Q: Which surface of the target does this antibody Fv cover?

A: It lies across loops and short strands of a pentapeptide repeat-containing protein from Roseobacteraceae, where aromatic and aliphatic side chains sit among charged ones. All structures here are computed, and each effect on binding is a prediction from the modelled interface, not a measurement.

Q: Here is the target: MKFDVKAASILSFALFAFTPMALAQMGAPTNRCDAKPRAGIDWHGCDLSHQDLSGVDLQGANLQGAKLSAAKLRGANLSKSDLREAELLGADLQNVDFSGADLRGAFLTKAQLGNNNFEGTLLEGAYFNNFQVCAVGSVGACK

And here is the starting binder: VH: EVTLKESGPALVKPTQTLTLTCTFSGFSLSTYSVGVGWIRQPPGKALEWLANIWHNDKKYYNPSLKNRLTISKDTSKNQVVLTMTNMDPVDTATYYCARPRRGHIDVWGQGTMVTVSS VL: DIQMTQSPSSLSASVGDRVTITCLASEDIPFWFAWYQQKPGKAPKLLIYADDYLLSGVPSRFSGSGSGTDYTLTISSLQPEDFATYYCQQGRSKLFTFGGGTKVEIK

Predicted starting complex, target first:
């Protein structure tokens, strides 16, 4: 059964002995970080390190501050996603579509890039895979 | 060229509050992934990290000193200020301001020696 | 806190020697590791970050290696200007910590 955090904070059951902490169903609360990948998913701050997300559709996803170190994202659609300050250390980013994505402050050190679409991508302050820190005004390319 | 320069008193009496100012140039603290931080080094001893302040005003402190430290920035003046309360002779050190990046420190100031003695 | 245990605390070596300095982290920090050099009376300077990336302008005789918790700085042929103290540092936790330092003295 999915645990709704809002509902838990306001739930008041009669037998409701499991309301407070008694519904100690803490071992399996589903959180948004466990949801299946899809366009527009809210994965901000989620730890997705080492996951295989090859070829997935994450267009417009909120990945702000997400940990994606060593994740496999080959061929994924990350167009128009929010990747500000995301950790992509050593990730496989070959063939990823980053068009229109926001990568400002993202950490791409040692990421594998190749055949990427960076059209319109915001890159200010990103640590690029060549160890360059992208200058102010970096759009479409790390300057 | 990126530079950072420390300023403040060379001599502080025990129990007083130390105030150090870092004046920097060649970068803006409004840029993503940019911060200013402080490290100290007692004579002949190892480096000890004190605090960082980031572009988004997030502040991080050495846990063993956090109750004595406050870091703040004035982006319009390109300045960062560190205060450290209740100074003691063991706090005698060279104090460096520096530019941290995510995971390392890429530029250091020249340092300023602060002596704490009665 | 992530603790950094650096060894040796000091060493003496001759010009031309291969010098190895080690640093152990109390937990995994891949990508978050750096080495610094400090000469007497000077501020430290960055040599290596992201475990093994040699900063532009640092001589190629310096190299970093390691993974997870175990890291090594190597100077392949020690030069007189390499007399200095070397520090390791982790940056994973945003609460930076330094190793205790290794003083390299030329015989």
């Amino acid at each position: 059964m999915k645990f709704d955090v809002k509902a838990a904070s306001i739930l008041s059951f009669a037998l409701f002995a499991f309301t407070p902490m008694a519904l100690a169903q803490m071992g399996a609360p589903t959180n948004r970080c466990d949801a299946k990948p899809r366009a527009g998913i809210d994965w901000h701050g989620c730890d997705l390190s080492h996951q295989d997300l090859s070829g997935v559709d994450l267009q417009g996803a909120n990945l702000q501050g997400a940990k994606l170190s060593a994740a496999k994202l080959r061929g994924a659609n990350l167009s128009k996603s929010d990747l500000r300050e995301a950790e992509l250390l050593g990730a496989d980013l070959q063939n990823v579509d980053f068009s229109g994505a926001d990568l400002r402050g993202a950490f791409l050190t040692k990421a594998q890039l190749g055949n990427n679409n960076f059209e319109g991508t915001l890159l200010e302050g990103a640590y690029f895979n060549n160890f360059q820190v992208c200058a102010v005004g970096s759009v479409g390319a790390c300057k | 060229e990126v530079t950072l320069k420390e300023s403040g008193p060379a001599l502080v009496k025990p129990t007083q509050t130390l105030t150090l100012t870092c004046t920097f140039s060649g970068f803006s603290l409004s840029t993503y992934s940019v911060g200013v931080g402080w490290i100290r080094q007692p004579p002949g001893k190892a480096l000890e990290w004190l605090a960082n302040i980031w572009h988004n005003d997030k502040k991080y402190y050495n846990p063993s000193l956090k109750n004595r430290l406050t870091i703040s920035k004035d982006t319009s003046k390109n300045q960062v200020v560190l205060t450290m309360t209740n100074m003691d002779p063991v706090d005698t050190a060279t104090y460096y301001c520096a530019r941290p990046r995510r995971g390392h420190i890429d530029v250091w100031g020249q340092g300023t020696m602060v002596t704490v003695s009665s | 806190d992530i603790q950094m245990t650096q060894s040796p605390s000091s060493l003496s070596a001759s010009v031309g020697d291969r010098v190895t300095i080690t640093c152990l982290a109390s937990e995994d920090i891949p990508f978050w590791f750096a080495w610094y050099q400090q000469k007497p009376g000077k501020a430290p300077k960055l040599l290596i970050y992201a475990d093994d990336y040699l900063l532009s302008g640092v001589p190629s005789r310096f190299s970093g290696s390691g993974s997870g918790t175990d890291y090594t700085l190597t100077i392949s042929s020690l030069q007189p200007e390499d007399f200095a103290t070397y520090y390791c540092q982790q940056g994973r936790s945003k609460l930076f910590t330094f190793g205790g330092g290794t003083k390299v003295e030329i015989k």

How are their residues told apart?

A: H: and L: mark the binder's heavy and light chains, and target residues have no prefix. Numbering is sequential along each chain.

Q: Suppose H:S33N, in CDR-H1, were present. Would the Fv become a poorer binder?

A: No, it is predicted to be about as good. H:Ser33 hydrogen-bonds to the Gly125 backbone and touches Tyr127. Asparagine bonds to the Gly105 backbone instead, apparently an even trade. The starting design remains the current lead.

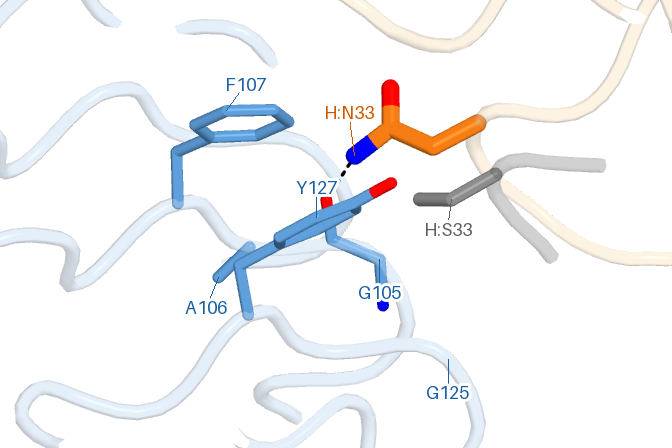
H:S33N near Gly105, Gly125 and Tyr127, with the old side chain gray, the new one orange and target residues blue. Only one of the repeated predictions is pictured each time, with dashes for its possible hydrogen bonds; the text counts only contacts that most of the models share.

Q: If L:W32D, in CDR-L1, were adopted, would it be worth keeping?

A: Not especially; predicted binding barely changes, so tryptophan stays. L:Trp32 rests against Glu87, Leu89 and Phe107, whereas aspartate makes no lasting contact, and H:Ser33 loses its bond to Gly125. The contacts do not explain why this costs so little.

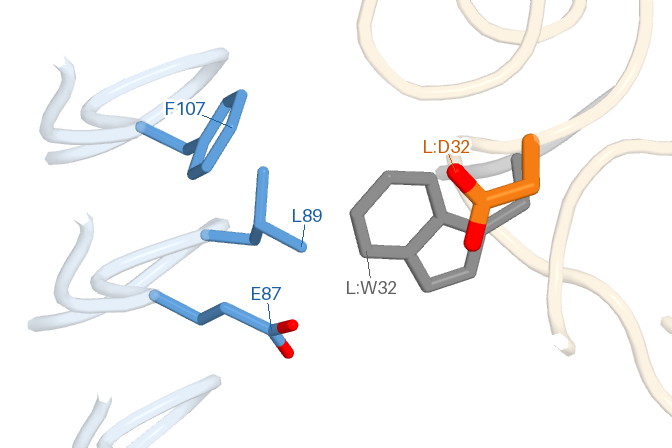
L:W32D with the target's Glu87, Leu89 and Phe107.

Q: Is the H:S33H variant worse at binding than the current lead?

A: Yes, it is predicted to be far worse and is dropped. The variant cannot be placed reliably, so its contacts are unknown. The ring may be too bulky for the spot where serine meets Gly125.

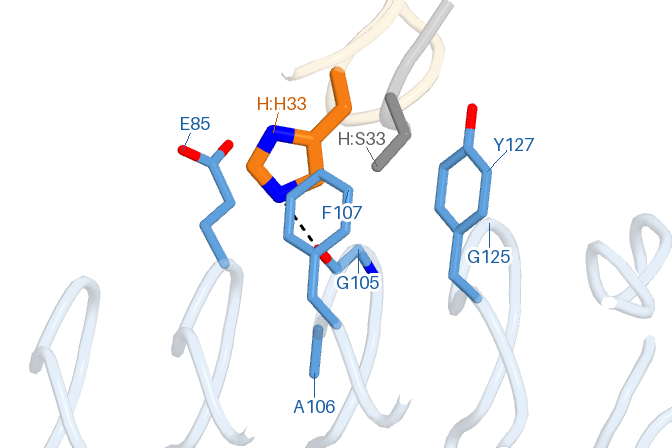
H:S33H with the target's Gly105, Gly125 and Tyr127.

Q: Is H:Y32D, in CDR-H1, expected to keep, gain or lose binding?

A: It is expected to lose a great deal, so tyrosine stays. H:Tyr32 lies against Arg84, Glu85, Arg104 and Gly105. The variant's placement is uncertain, but a short carboxylate probably cannot replace that broad aromatic surface.

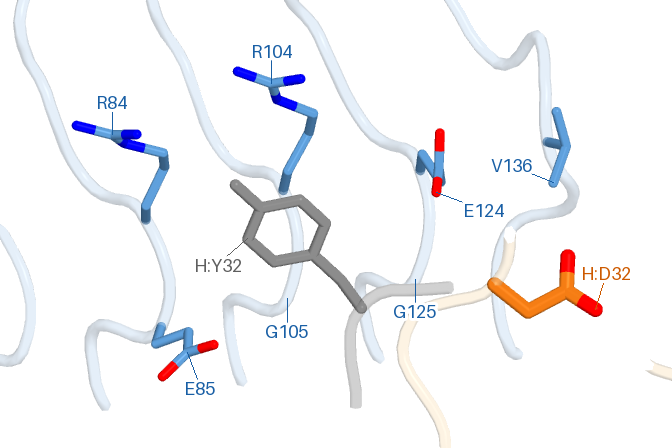
H:Y32D laid onto the earlier design's pose, near the target's Arg84, Glu85, Arg104 and Gly105.

Q: Suppose L:F31Y, in CDR-L1, were present. Would binding suffer?

A: No, it is computed to be about the same. Both rings contact Leu89, Gly90 and Lys110, and the added hydroxyl finds no hydrogen-bond partner on the target. The current lead stands.

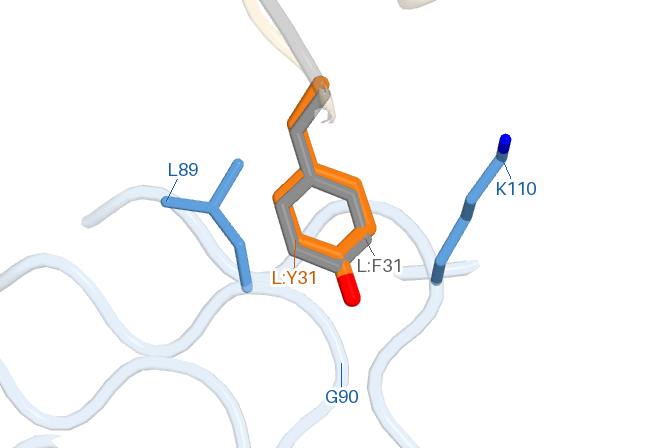
L:F31Y with the target's Leu89, Gly90 and Lys110.

Q: Would H:G103L, in CDR-H3, be worth keeping?

A: Yes, predicted binding improves, and the mutation is carried forward. H:Gly103 has no consistent contact, while leucine reaches Phe107, Thr109 and Tyr127, and its backbone hydrogen-bonds to Tyr127. Covering this largely aromatic patch with a nonpolar side chain plausibly explains the gain.

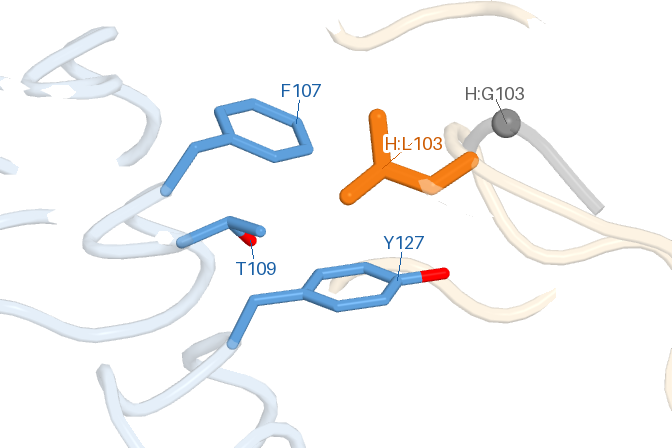
H:G103L with the target's Phe107, Thr109 and Tyr127.

Q: Is the H:H55W variant, changed in CDR-H2, worse than the current lead?

A: No, it is predicted to be better and becomes the current lead. Histidine's hydrogen bond to Glu85 gives way to tryptophan packing against the same residue, while H:His104 loses contact with Tyr127. The broader ring may more than repay those losses.

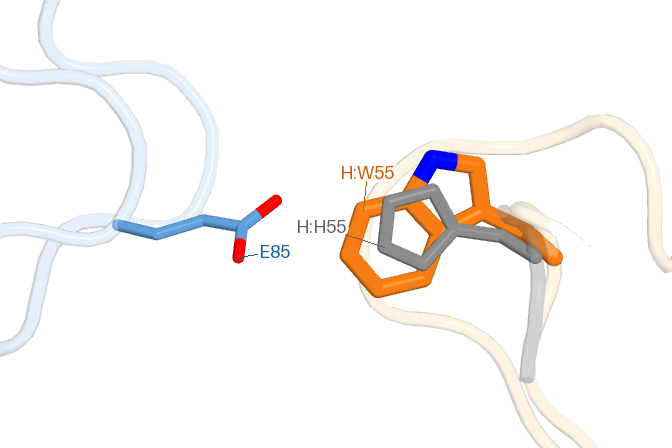
H:H55W with the target's Glu85.

Q: On this background, should L:F31Y keep, gain or lose binding?

A: It is expected to keep it. Tyrosine again meets Leu89, Gly90 and Lys110 just as phenylalanine does, and it is not adopted.

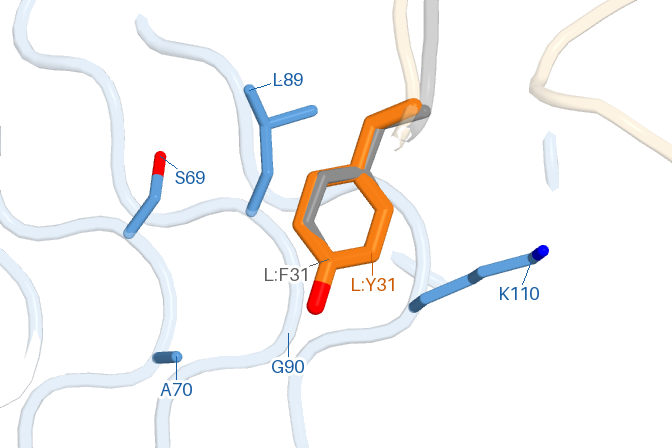
L:F31Y with the target's Ser69, Leu89, Gly90 and Lys110.

Q: Suppose the next step were H:R102S, in CDR-H3. Would that make a poorer binder?

A: Yes, a far poorer one by prediction, so arginine stays. H:Arg102 forms a salt bridge with Glu87 in the starting design, but in the current lead it leans on Phe107 and bonds to Tyr127 through its own backbone. Serine retains only the Phe107 contact. L:Trp32 also leaves Phe107, and the framework residue L:Tyr49 loses its bond to the Phe131 backbone, although H:Asn56 gains one to Glu85. The long arginine may help seat both chains.

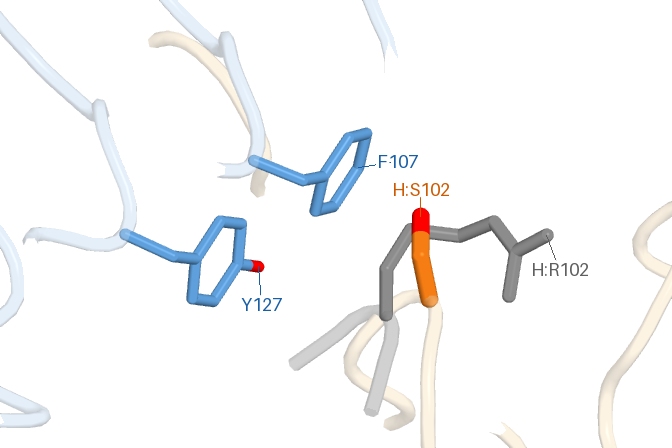
H:R102S with the target's Phe107 and Tyr127.

Q: If L:P30T, in CDR-L1, were adopted, would it earn its place?

A: Yes, modelled binding improves, and it joins the current lead. Neither residue holds a contact with the target, so contacts do not explain this. Replacing the rigid proline might let the loop bearing L:Phe31 and L:Trp32 settle more easily.

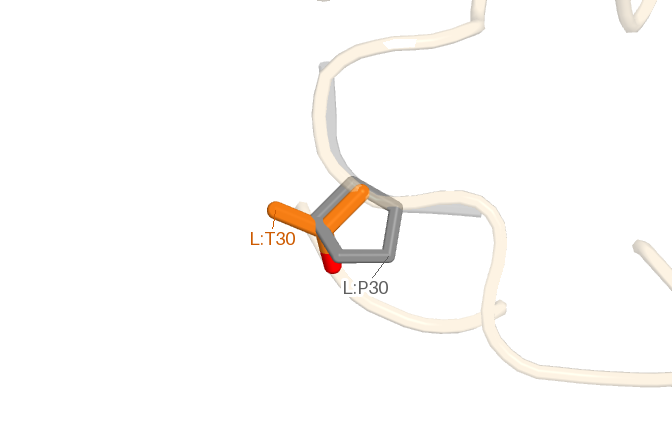
L:P30T, with no target residue close enough to be drawn.

Q: Does the L:W32F variant bind worse than the current lead?

A: Yes, it is predicted to be worse and is set aside. The smaller ring keeps Leu89 but loses Glu87 and Phe107. Elsewhere, H:Ser33 leaves Tyr127, H:Arg101 leaves Val133 and L:Tyr49 loses its bond to Phe131, while H:Arg102 regains the Glu87 salt bridge. Since aspartate is tolerated here in the starting design, tryptophan's value may depend on the surrounding sequence.

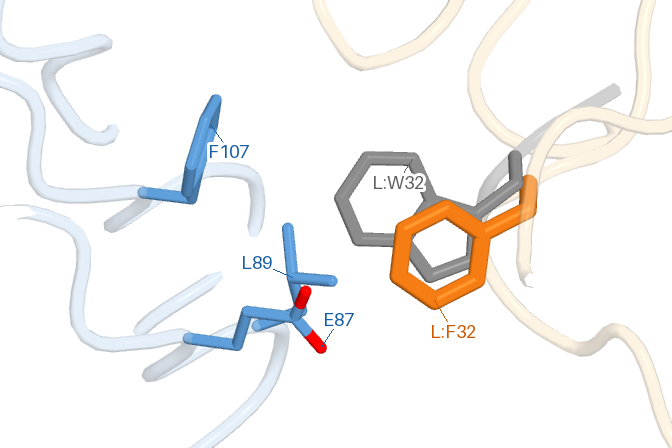
L:W32F with the target's Glu87, Leu89 and Phe107.

Q: Is the reversal H:W55H expected to keep, gain or lose binding?

A: It is expected to lose binding, so tryptophan remains. Histidine recovers its hydrogen bond to Glu85, and CDR-H1 changes partners. H:Tyr32 trades Glu124 for Arg84 and Glu85, while H:Ser33 loses packing against Gly125 and gains a bond to the Gly105 backbone. The swap favors tryptophan in both directions.

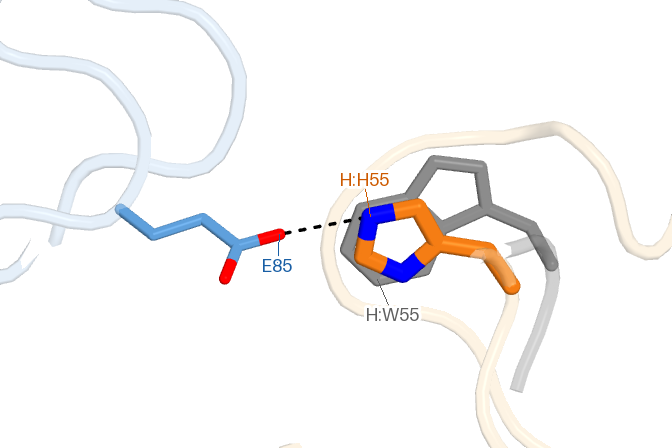
H:W55H with the target's Glu85.

Q: Suppose H:S33L were present. Would the binder be poorer?

A: Yes, it is predicted to be much poorer, and serine stays. Leucine touches Glu85, Gly105 and Gly125 but gives up the Gly125 hydrogen bond and the Tyr127 contact. H:Tyr32 loses Gly105 and Glu124, though H:Arg102 pairs with Glu87. With asparagine tolerated and histidine not, this position seems to suit side chains that are both small and polar.

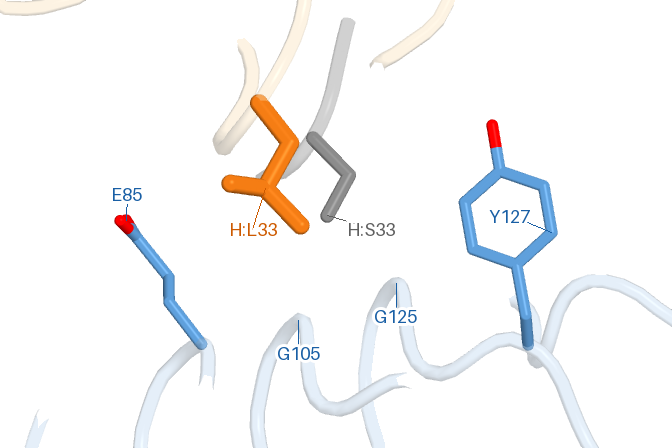
H:S33L with the target's Glu85, Gly105, Gly125 and Tyr127.

Q: With L:Thr30 now beside it, would L:F31Y be worth keeping?

A: Not especially; computed binding hardly moves. Tyrosine adds Ser69 to the contacts with Leu89, Gly90 and Lys110, to no evident benefit, so phenylalanine stays.

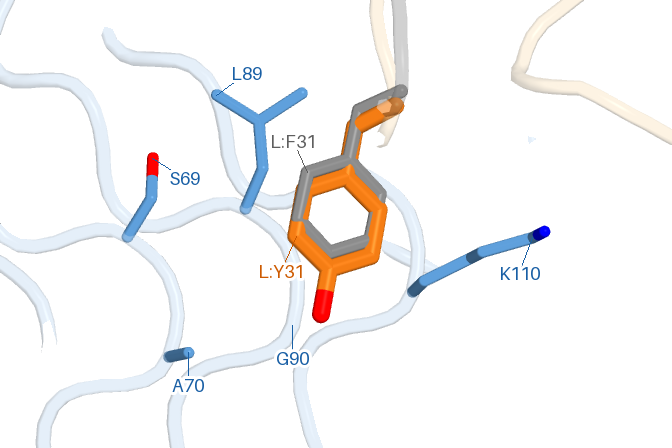
L:F31Y with the target's Ser69, Leu89, Gly90 and Lys110.

Q: Is the H:N56Y variant, changed in CDR-H2, worse than the current lead?

A: Yes, it is predicted to bind worse and is not kept. Either residue only grazes Glu85, but with tyrosine the backbone of H:Tyr32 loses its bond to Glu124, and H:Arg101 parts from Val133. The extra bulk may disturb the neighboring loops.

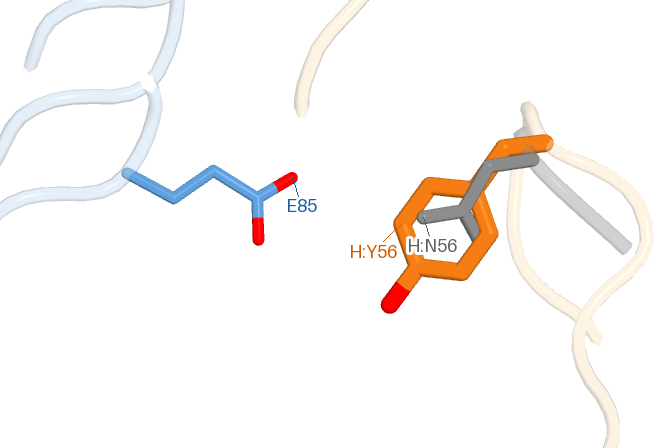
H:N56Y with the target's Glu85.

Q: Which design ranks best overall?

A: The one combining H:H55W/H:G103L/L:P30T. It is predicted to bind far better than the start, with moderate confidence in its modelled interface. Its sequence is: VH: EVTLKESGPALVKPTQTLTLTCTFSGFSLSTYSVGVGWIRQPPGKALEWLANIWWNDKKYYNPSLKNRLTISKDTSKNQVVLTMTNMDPVDTATYYCARPRRLHIDVWGQGTMVTVSS VL: DIQMTQSPSSLSASVGDRVTITCLASEDITFWFAWYQQKPGKAPKLLIYADDYLLSGVPSRFSGSGSGTDYTLTISSLQPEDFATYYCQQGRSKLFTFGGGTKVEIK

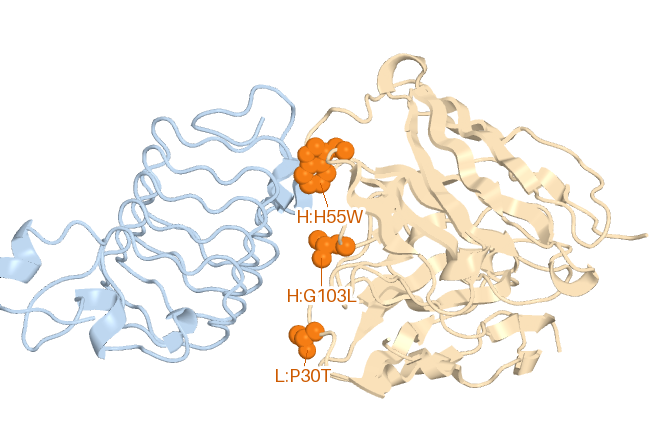
The whole final complex, with the target pale blue, the binder pale orange and the side chains of H:H55W/H:G103L/L:P30T as orange spheres.

Q: What does this target want from a binder?

A: The predictions favor covering Phe107, Thr109 and Tyr127 with the long H:Arg102 and nonpolar H:Leu103, and setting the broad ring of H:Trp55 against Glu85. They also favor aromatic H:Tyr32 by Arg104 and Glu124, and a small polar residue at H:33 that bonds to the target's backbone.

On the light chain, either phenylalanine or tyrosine serves at L:31, tryptophan beats phenylalanine at L:32, and threonine beats proline at L:30. L:Tyr49 and L:Tyr53 meet Phe131, and L:Asp52 forms a salt bridge with Lys110, though no step tests them.

The predictions argue most strongly against histidine or leucine at H:33, aspartate at H:32 and serine at H:102, and also against tyrosine at H:56.